# Changing an antibody Fv against a 10 kDa chaperonin

The target was the 10 kDa chaperonin of an Actinomycetota bacterium, a member of the GroES family of protein-folding helpers.

Target sequence: MIEESRSIDVTLEPLDEFVVVQPVSDETETRAGLILPASATETAPCRTGIVTAVGSDATGVEAGDKVLYPRDAGYDVRLGGIEVKVLKREDLIARIHD

The starting antibody Fv was: VH: EVQLQQSGPELVKPGASVKMSCKASGYTSDIYYIHWVKQKPGQGLEWIGYIIIEIDLTKYNEKFKGKATLTSDKSSSTAYMELSSLTSEDSAVYYCARQDGETYWGQGTLVTVSA VL: DIVMTQSPATLSVTPGDRVSLSCRASQSISFLLHWYRQKSHESPRLLIKYTSKLASGIPSRFSGSGSGSDFTLSINSVEPEDVGVYYCQNMNRTPYTFGSGTKLEIK

Backbone model:
Amino acid sequence: MIEESRSIDVTLEPLDEFVVVQPVSDETETRAGLILPASATETAPCRTGIVTAVGSDATGVEAGDKVLYPRDAGYDVRLGGIEVKVLKREDLIARIHD
Amino acid sequence: EVQLQQSGPELVKPGASVKMSCKASGYTSDIYYIHWVKQKPGQGLEWIGYIIIEIDLTKYNEKFKGKATLTSDKSSSTAYMELSSLTSEDSAVYYCARQDGETYWGQGTLVTVSA
Amino acid sequence: DIVMTQSPATLSVTPGDRVSLSCRASQSISFLLHWYRQKSHESPRLLIKYTSKLASGIPSRFSGSGSGSDFTLSINSVEPEDVGVYYCQNMNRTPYTFGSGTKLEIK
């Protein structure tokens, strides 16, 4: 029996104005212990994520920044079992400072 | 009150390495940063870098690349900093600080490099 | 790297005085600046986040203002417990540099 289960360890280097964003998991439990349904968070018009890489023309953000972006913008990409979002810099709405 | 517990003081010889720890108490499901900061005796604060434990993302002050290595153990909520090739210029107090809406500082780890 | 310049280096005051501490960034950091106080033999403590937001547990006599490259920390009536070194920190982009500090003393 041949076991085939292998993640490919690759790194995206975004070109030009593109950025790579790792979506953060939405909090599904409030401070008071209430559990929010996943469907409520999956239909939000915007999401948050951490920028993991920036292209040479993607100004105003750097890797490590927490950002807000539209749910429908960009492309979903799965690498090594991790799902990231590849977006244009212009699609990022804001940096988040909490 | 959130607290960060840092490992105890280190007395080490030049050329050696030291690894110190910073354990966060309390649970959070949010993304947070553990920053590391150097302070030589009687001097100011110098930012070394940070780690985001949840996603294992590190960022370094270029000055400290090759000197400091930041790692973490997510299961124990502990961040680590290793300093290599120690010289007397590395003698300082090293702080960790958690950034999560507020900034909370550990008590510091004193490193003394003595021949 | 963004250089943070603080002035004065030392400030000697009488309790009850209103004081202002200056922090200037070498380039714009928008409103992304923190202020800390470090008392002797203690860790730094956050006083003001993002230019003007008072940190949790910090007395209202502390306030912050400014934008771009020029920032001010104000203490409207200094108390003896306010002795220490005050640092500003760039939080706009890495490296998150600190100013050299202003030492506040009681005469």

The site comprised strands bearing Gln22, Ile50 to Thr52, Gly64 to Lys66 and Arg95, together with the Gly60 to Ala63 loop and the terminal His97 and Asp98. Antibody residues are labelled heavy or light and numbered sequentially along each chain; unlabelled residues belong to the target. All structures and outcomes came from comparing computed models of the interface, not from measurement. Each design was compared with the parent sequence, the best one up to that point.

Design 1 put glutamate in place of heavy Tyr33, alanine in place of heavy Gly101, isoleucine in place of light Leu32 and valine in place of light Arg93. The calculation strongly disfavored it. Heavy Tyr33 had hydrogen-bonded to the Gly64 backbone, heavy Gly101 had bonded backbone to backbone with Asp98, and light Leu32 had rested against His97. No reliable binding arrangement emerged, so the responsible change was unclear.

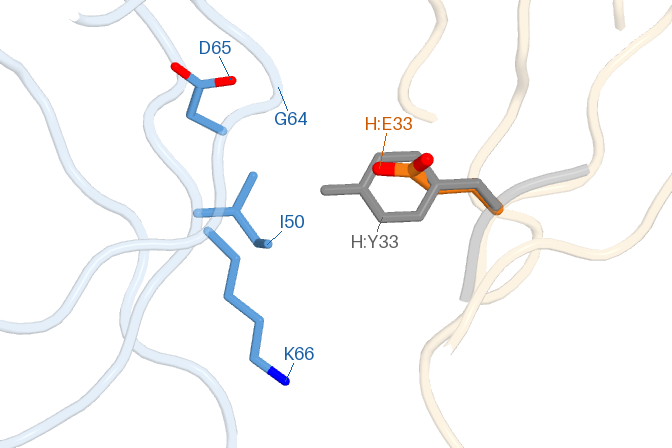
Glutamate in place of heavy Tyr33, overlaid on the earlier pose near Gly64, with the old side chain gray, the new orange and target residues blue. These views use one predicted model apiece and draw its polar contacts as dashes; the text counts only contacts that most of the models share.

Design 2 had serine in place of heavy Gly101 and aspartate in place of light Asn92. Predicted binding was stronger. The aspartate kept the backbone hydrogen bond to Arg95 and turned a neutral side-chain bond into a salt bridge, a plausible source of the gain. The serine lay against Asp98 without glycine's backbone bond, and heavy Tyr50 gained a bond to the Ala63 backbone. Both changes entered the parent sequence.

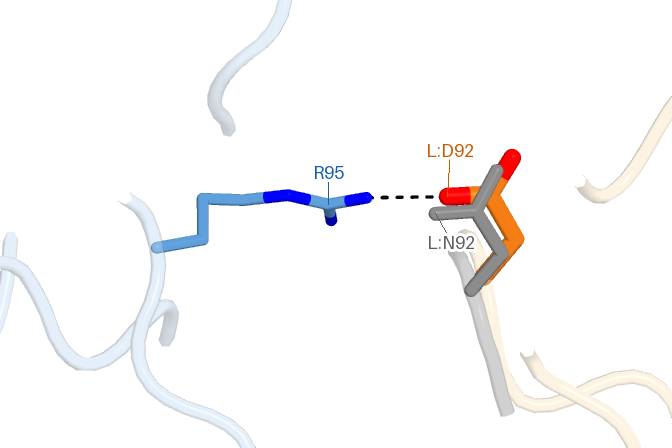
Aspartate in place of light Asn92, beside Arg95.

Design 3, with threonine in place of heavy Ser101 and histidine in place of light Thr94, was predicted to bind far more weakly. Light Thr94 had held Glu62 through backbone and side-chain hydrogen bonds and close packing; histidine kept a single bond. Bonds to the Ala63 backbone and one to Arg95 also vanished. The new threonine touched Arg31 as well as Asp98, evidently without compensating.

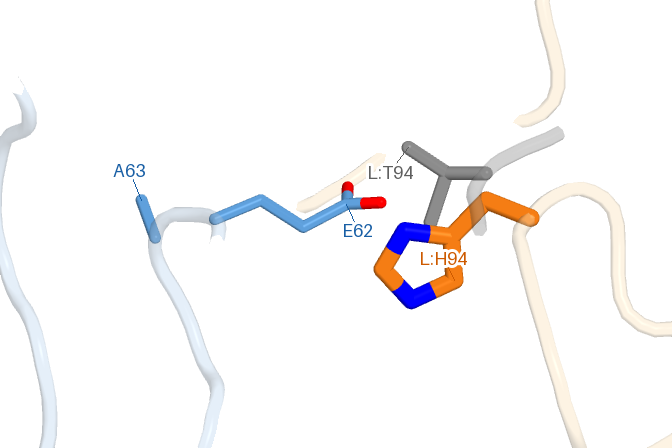
Histidine in place of light Thr94, near Glu62 and Ala63.

Design 4 placed glycine in place of light Leu32 and threonine in place of light Tyr50. It was a much poorer predicted binder, and the model could not position it reliably. Both original side chains had leaned on His97, so shrinking them together probably removed the surface supporting the target's tail.

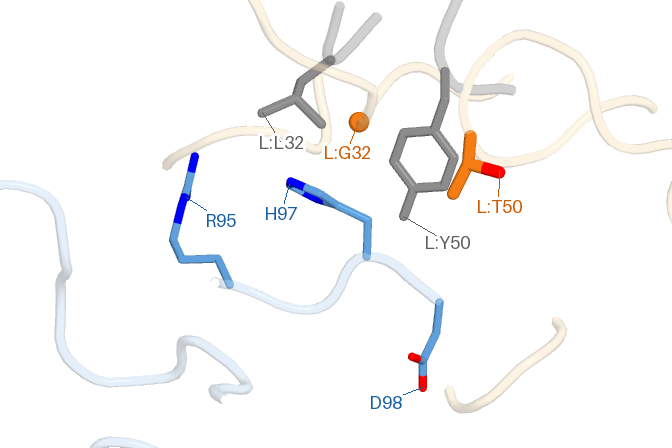
Glycine and threonine in place of light Leu32 and Tyr50, near His97 and Asp98.

Design 5 combined lysine in place of heavy Gln99, glycine in place of heavy Ser101, threonine in place of light Phe31 and tyrosine in place of light Arg93. The calculation favored it. Where arginine had only grazed Glu62, tyrosine lay across Gly60, Glu62 and Arg95 and hydrogen-bonded to the Gly60 backbone. The other three new residues made little or no contact, and heavy Lys59 lost its salt bridge to Glu62. All four changes were carried forward, with credit undivided.

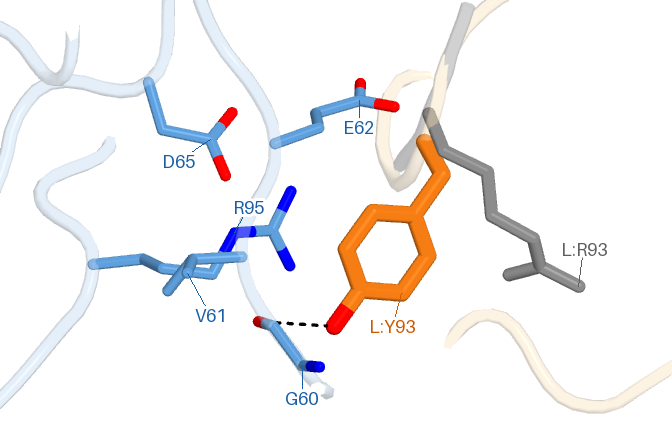
Tyrosine in place of light Arg93, near Gly60, Glu62 and Arg95.

Design 6 used leucine in place of light Asp92 and arginine in place of light Tyr93. The pair was predicted to impair binding severely. Leucine, which cannot pair with a charge, lost both links to Arg95 and merely brushed His97. Arginine gave up the tyrosine's broad contact, and neighboring light Thr94 lost part of its hold on Glu62.

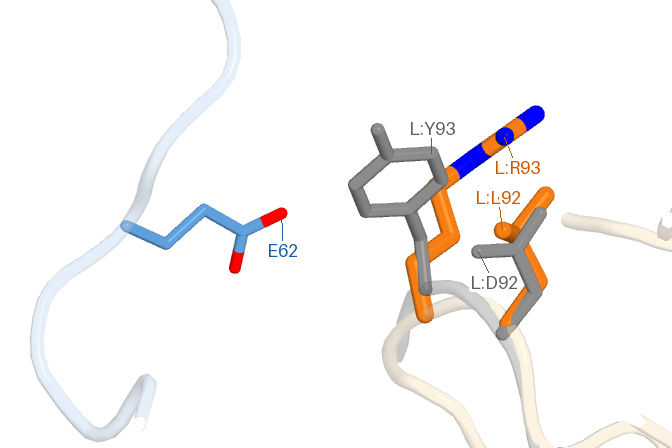
Leucine and arginine in place of light Asp92 and Tyr93, near Glu62, with the old binder overlaid on the new pose.

Design 7 had leucines in place of heavy Ile31 and heavy Tyr50, valine in place of heavy Lys59 and serine in place of light Tyr50. Predicted binding was far weaker, with no dependable pose. Light Tyr50 had covered His97 and Asp98 and bonded to the Asp98 backbone, a reach serine lacks. Heavy Lys59 had bonded to the Ala63 backbone, so more than one loss may have mattered.

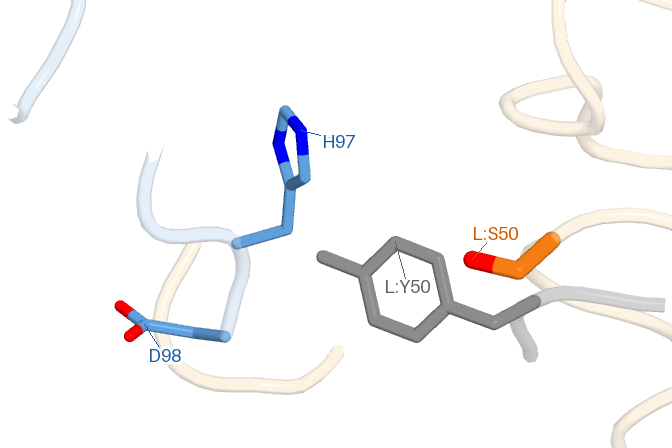
Serine in place of light Tyr50, near His97 and Asp98.

Design 8 introduced phenylalanine in place of heavy Ile31, asparagines in place of heavy Lys59 and light Leu32, and glutamate in place of light Tyr50. It was disfavored by the calculation. Phenylalanine added packing against Val24 and Ile50, and the asparagines hydrogen-bonded to the Ala63 backbone and His97, respectively. Glutamate, however, scarcely reached His97 and lost Asp98. Removing the ring from the target's tail may have outweighed the additions.

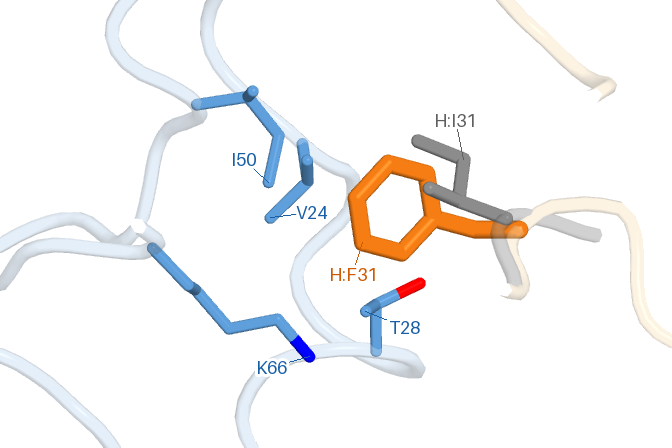
Phenylalanine in place of heavy Ile31, near Val24 and Ile50.

Design 9, with alanine in place of heavy Ser29 and arginine in place of light Tyr93, left predicted binding essentially unchanged. Neither residue at heavy 29 made steady contact. The tyrosine's contacts were largely lost, but heavy Ile31 settled against Val24 and Ile50, and heavy Lys59 regained its salt bridge to Glu62. Light Tyr93 thus seemed replaceable here, pointing to leucine as the main liability in design 6. The parent sequence was retained.

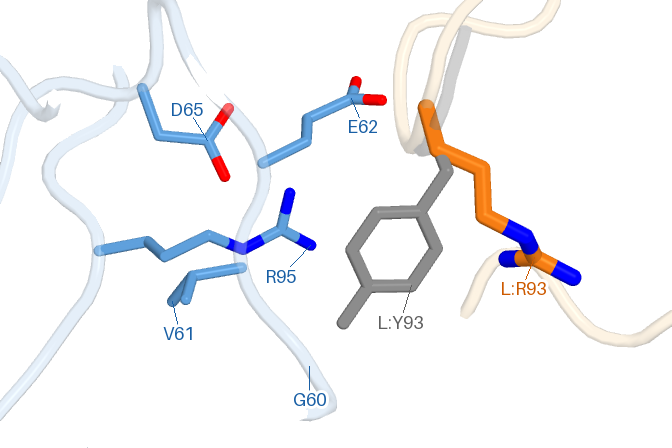
Arginine in place of light Tyr93, near Gly60, Glu62 and Arg95.

Design 10 put histidine in place of heavy Tyr33 and glutamate in place of heavy Gly101. The result was a far poorer predicted binder. Histidine preserved the bond to the Gly64 backbone, and glutamate, like glycine, hardly met Asp98. An acid near the acidic end of the target may have been unwelcome, but the contacts did not explain so large a drop.

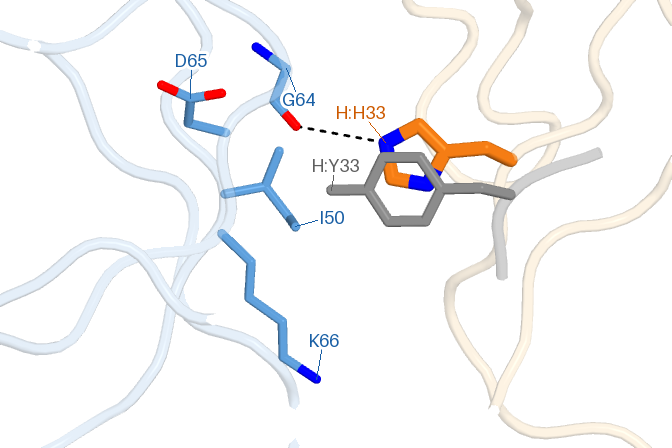
Histidine in place of heavy Tyr33, near Ile50 and Gly64.

Design 11 carried proline in place of heavy Ile31 and tyrosine in place of light Asp92. It was predicted to bind more weakly. Proline made closer contact with Val24, while tyrosine kept the backbone bond to Arg95 but forfeited the salt bridge. This again suggested that the charge at light 92 mattered.

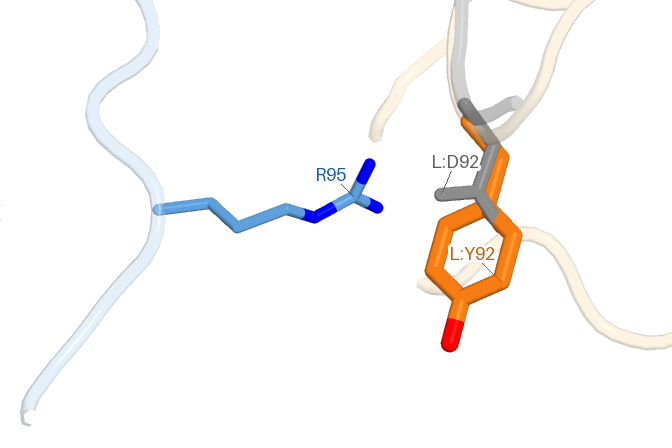
Tyrosine in place of light Asp92, beside Arg95.

Design 12 had glycine in place of heavy Asp56 and valine in place of heavy Lys59. These changes were predicted to improve binding. Heavy 56 made no steady contact before or after, and valine traded lysine's bond to the Ala63 backbone for a faint touch, so direct contacts did not explain the gain. Glycine may have eased the loop's turn or removed a charge unsuited to this acidic target. Both joined the parent sequence.

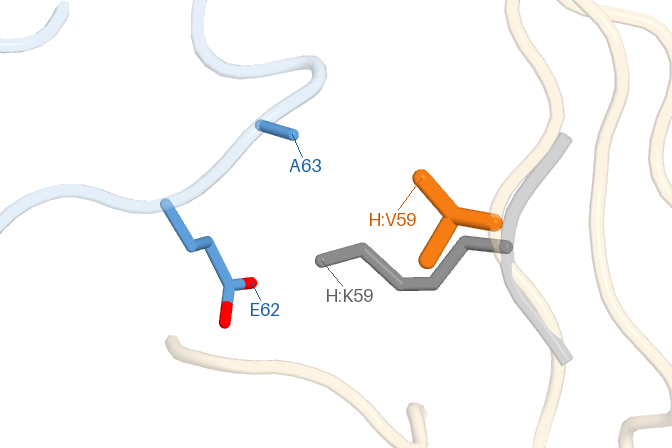
Valine in place of heavy Lys59, near Glu62 and Ala63.

Design 13 used histidine in place of heavy Tyr50 and asparagine in place of light Asp92. Predicted binding was weaker. In the parent sequence, heavy Tyr50 had bonded to the Ala63 backbone and packed against Gly64; the shorter histidine only skimmed Gly64. Asparagine reduced the Arg95 salt bridge to a neutral hydrogen bond. Either loss could have contributed.

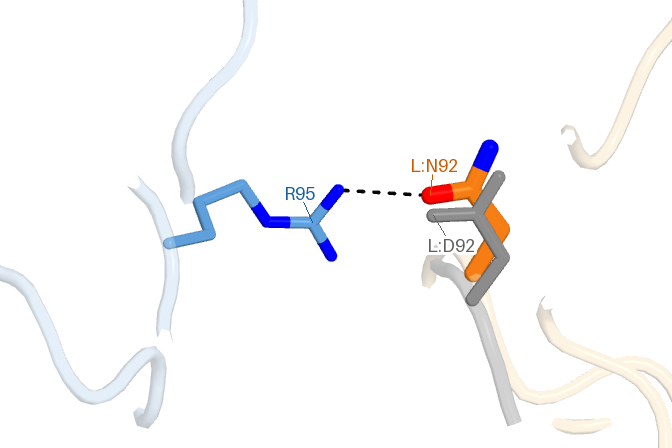
Asparagine in place of light Asp92, beside Arg95.

Design 14, with threonine in place of heavy Tyr33 and aspartate in place of heavy Leu57, was heavily disfavored by the calculation. No trustworthy complex was obtained. Threonine was probably too short to reach the Gly64 backbone, and aspartate put a charge where leucine had nestled against Thr52.

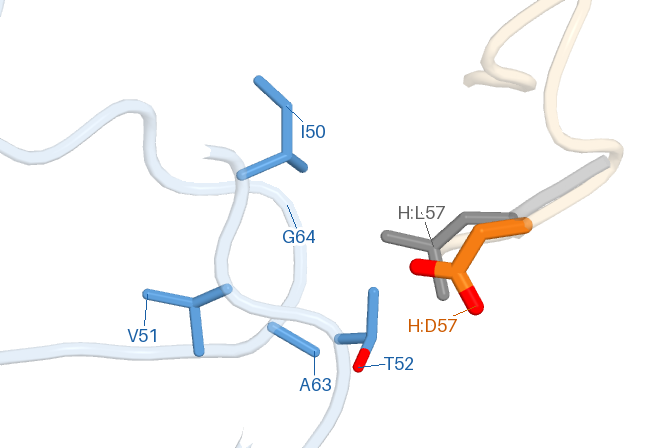
Aspartate in place of heavy Leu57, overlaid on the earlier pose near Thr52.

Design 15 paired alanine in place of heavy Gly101 with tyrosine in place of light Thr94. It was predicted to bind much more weakly. Alanine, like glycine, made minimal contact with Asp98. Tyrosine reached the Ala63 backbone but lost both hydrogen bonds to Glu62, while heavy Tyr50 lost its hold on Ala63 and Gly64. As in design 3, a ring at light 94 seemed to disturb its neighbors.

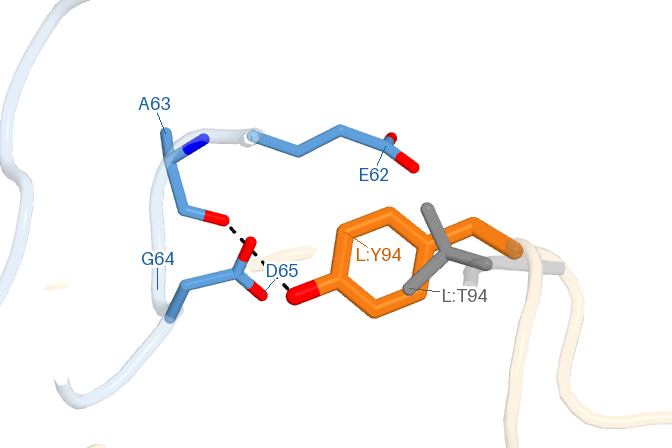
Tyrosine in place of light Thr94, near Glu62 and Ala63.

Design 16 had leucine in place of heavy Tyr50 and threonine in place of heavy Ile55. Predicted binding was greatly impaired, and the pose was uncertain. Leucine had no hydroxyl to offer the Ala63 backbone, and threonine presented less nonpolar surface than the isoleucine that had packed against Gln22 and Ile50.

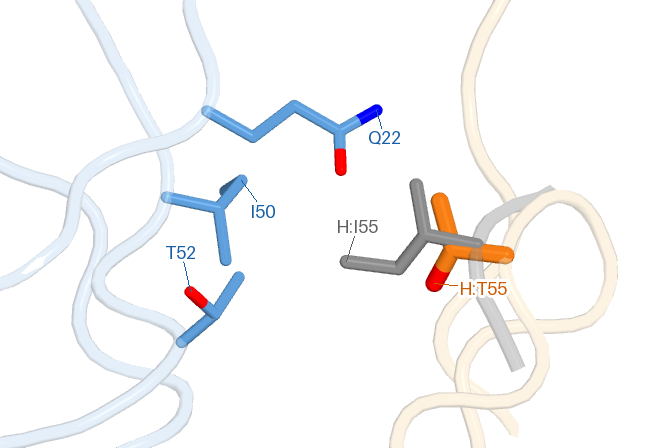
Threonine in place of heavy Ile55, near Gln22 and Ile50.

Design 17 combined histidine in place of heavy Lys99, phenylalanine in place of light Thr31, arginine in place of light Tyr93 and serine in place of light Thr94. It was a poorer predicted binder. Serine kept both bonds to Glu62 but, lacking threonine's methyl group, lost the packing. Arginine surrendered the Gly60 and Arg95 contacts, and the other two residues made little or no contact.

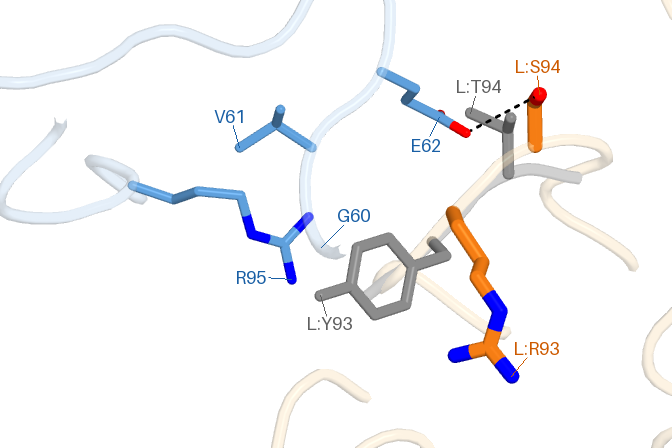
Arginine and serine in place of light Tyr93 and Thr94, near Gly60, Glu62 and Arg95.

Design 18 put lysine in place of light Asp92 and arginine in place of light Tyr93. Predicted binding was far weaker. The salt bridge gave way to a positive charge beside Arg95, and arginine again made only fleeting contact with Glu62. Since that arginine had been tolerated in design 9, repulsion from the lysine was the likelier cause.

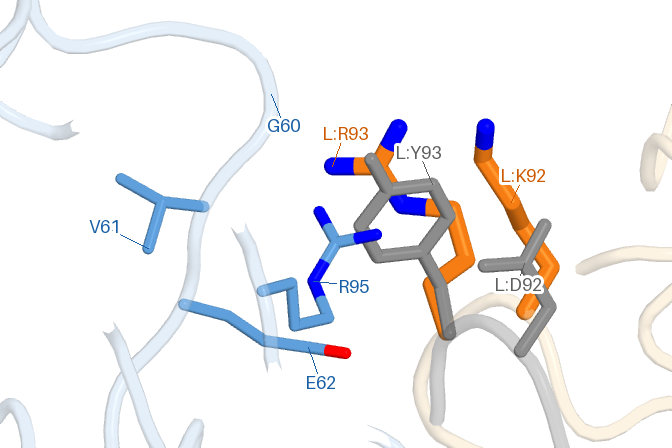
Lysine and arginine in place of light Asp92 and Tyr93, near Glu62 and Arg95.

The best overall was design 12, which differed from the start by heavy Gly56, Val59 and Lys99 and light Thr31, Asp92 and Tyr93. It was predicted to bind far more tightly than the starting Fv, although its modelled interface was only moderately certain.

Its sequence was: VH: EVQLQQSGPELVKPGASVKMSCKASGYTSDIYYIHWVKQKPGQGLEWIGYIIIEIGLTVYNEKFKGKATLTSDKSSSTAYMELSSLTSEDSAVYYCARKDGETYWGQGTLVTVSA VL: DIVMTQSPATLSVTPGDRVSLSCRASQSISTLLHWYRQKSHESPRLLIKYTSKLASGIPSRFSGSGSGSDFTLSINSVEPEDVGVYYCQNMDYTPYTFGSGTKLEIK

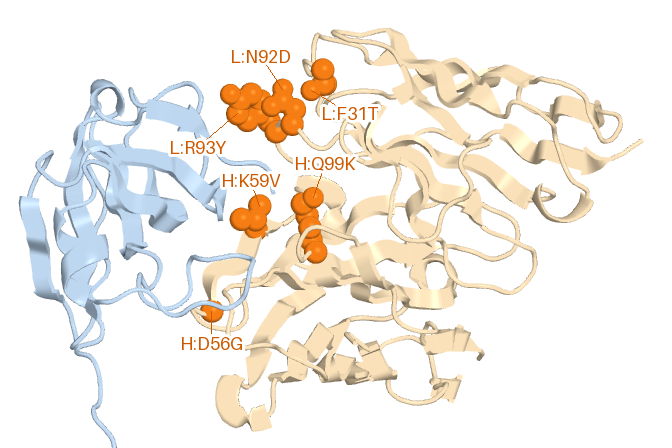
The final complex, with the target pale blue, the binder pale orange and side chains differing from the start as orange spheres.

Because changes always came in groups, preferences at single positions remained inferences. The predictions favored an acid at light 92 to pair with Arg95, and a compact threonine at light 94 to bond with and pack against Glu62. Tyrosine at light 93 added contacts but appeared less essential. They also favored tyrosines at heavy 33 and 50 to reach the Gly64 and Ala63 backbone, nonpolar heavy Ile55 and Leu57 over Gln22, Ile50 and Thr52, and light Leu32 and Tyr50 to support the terminal His97 and Asp98. Heavy 101 fared best as glycine or serine. The calculations argued against a neutral or positive residue at light 92, a ring at light 94, acids at heavy 57 or 101, and shorter side chains in place of the tyrosines at heavy 33, heavy 50 and light 50.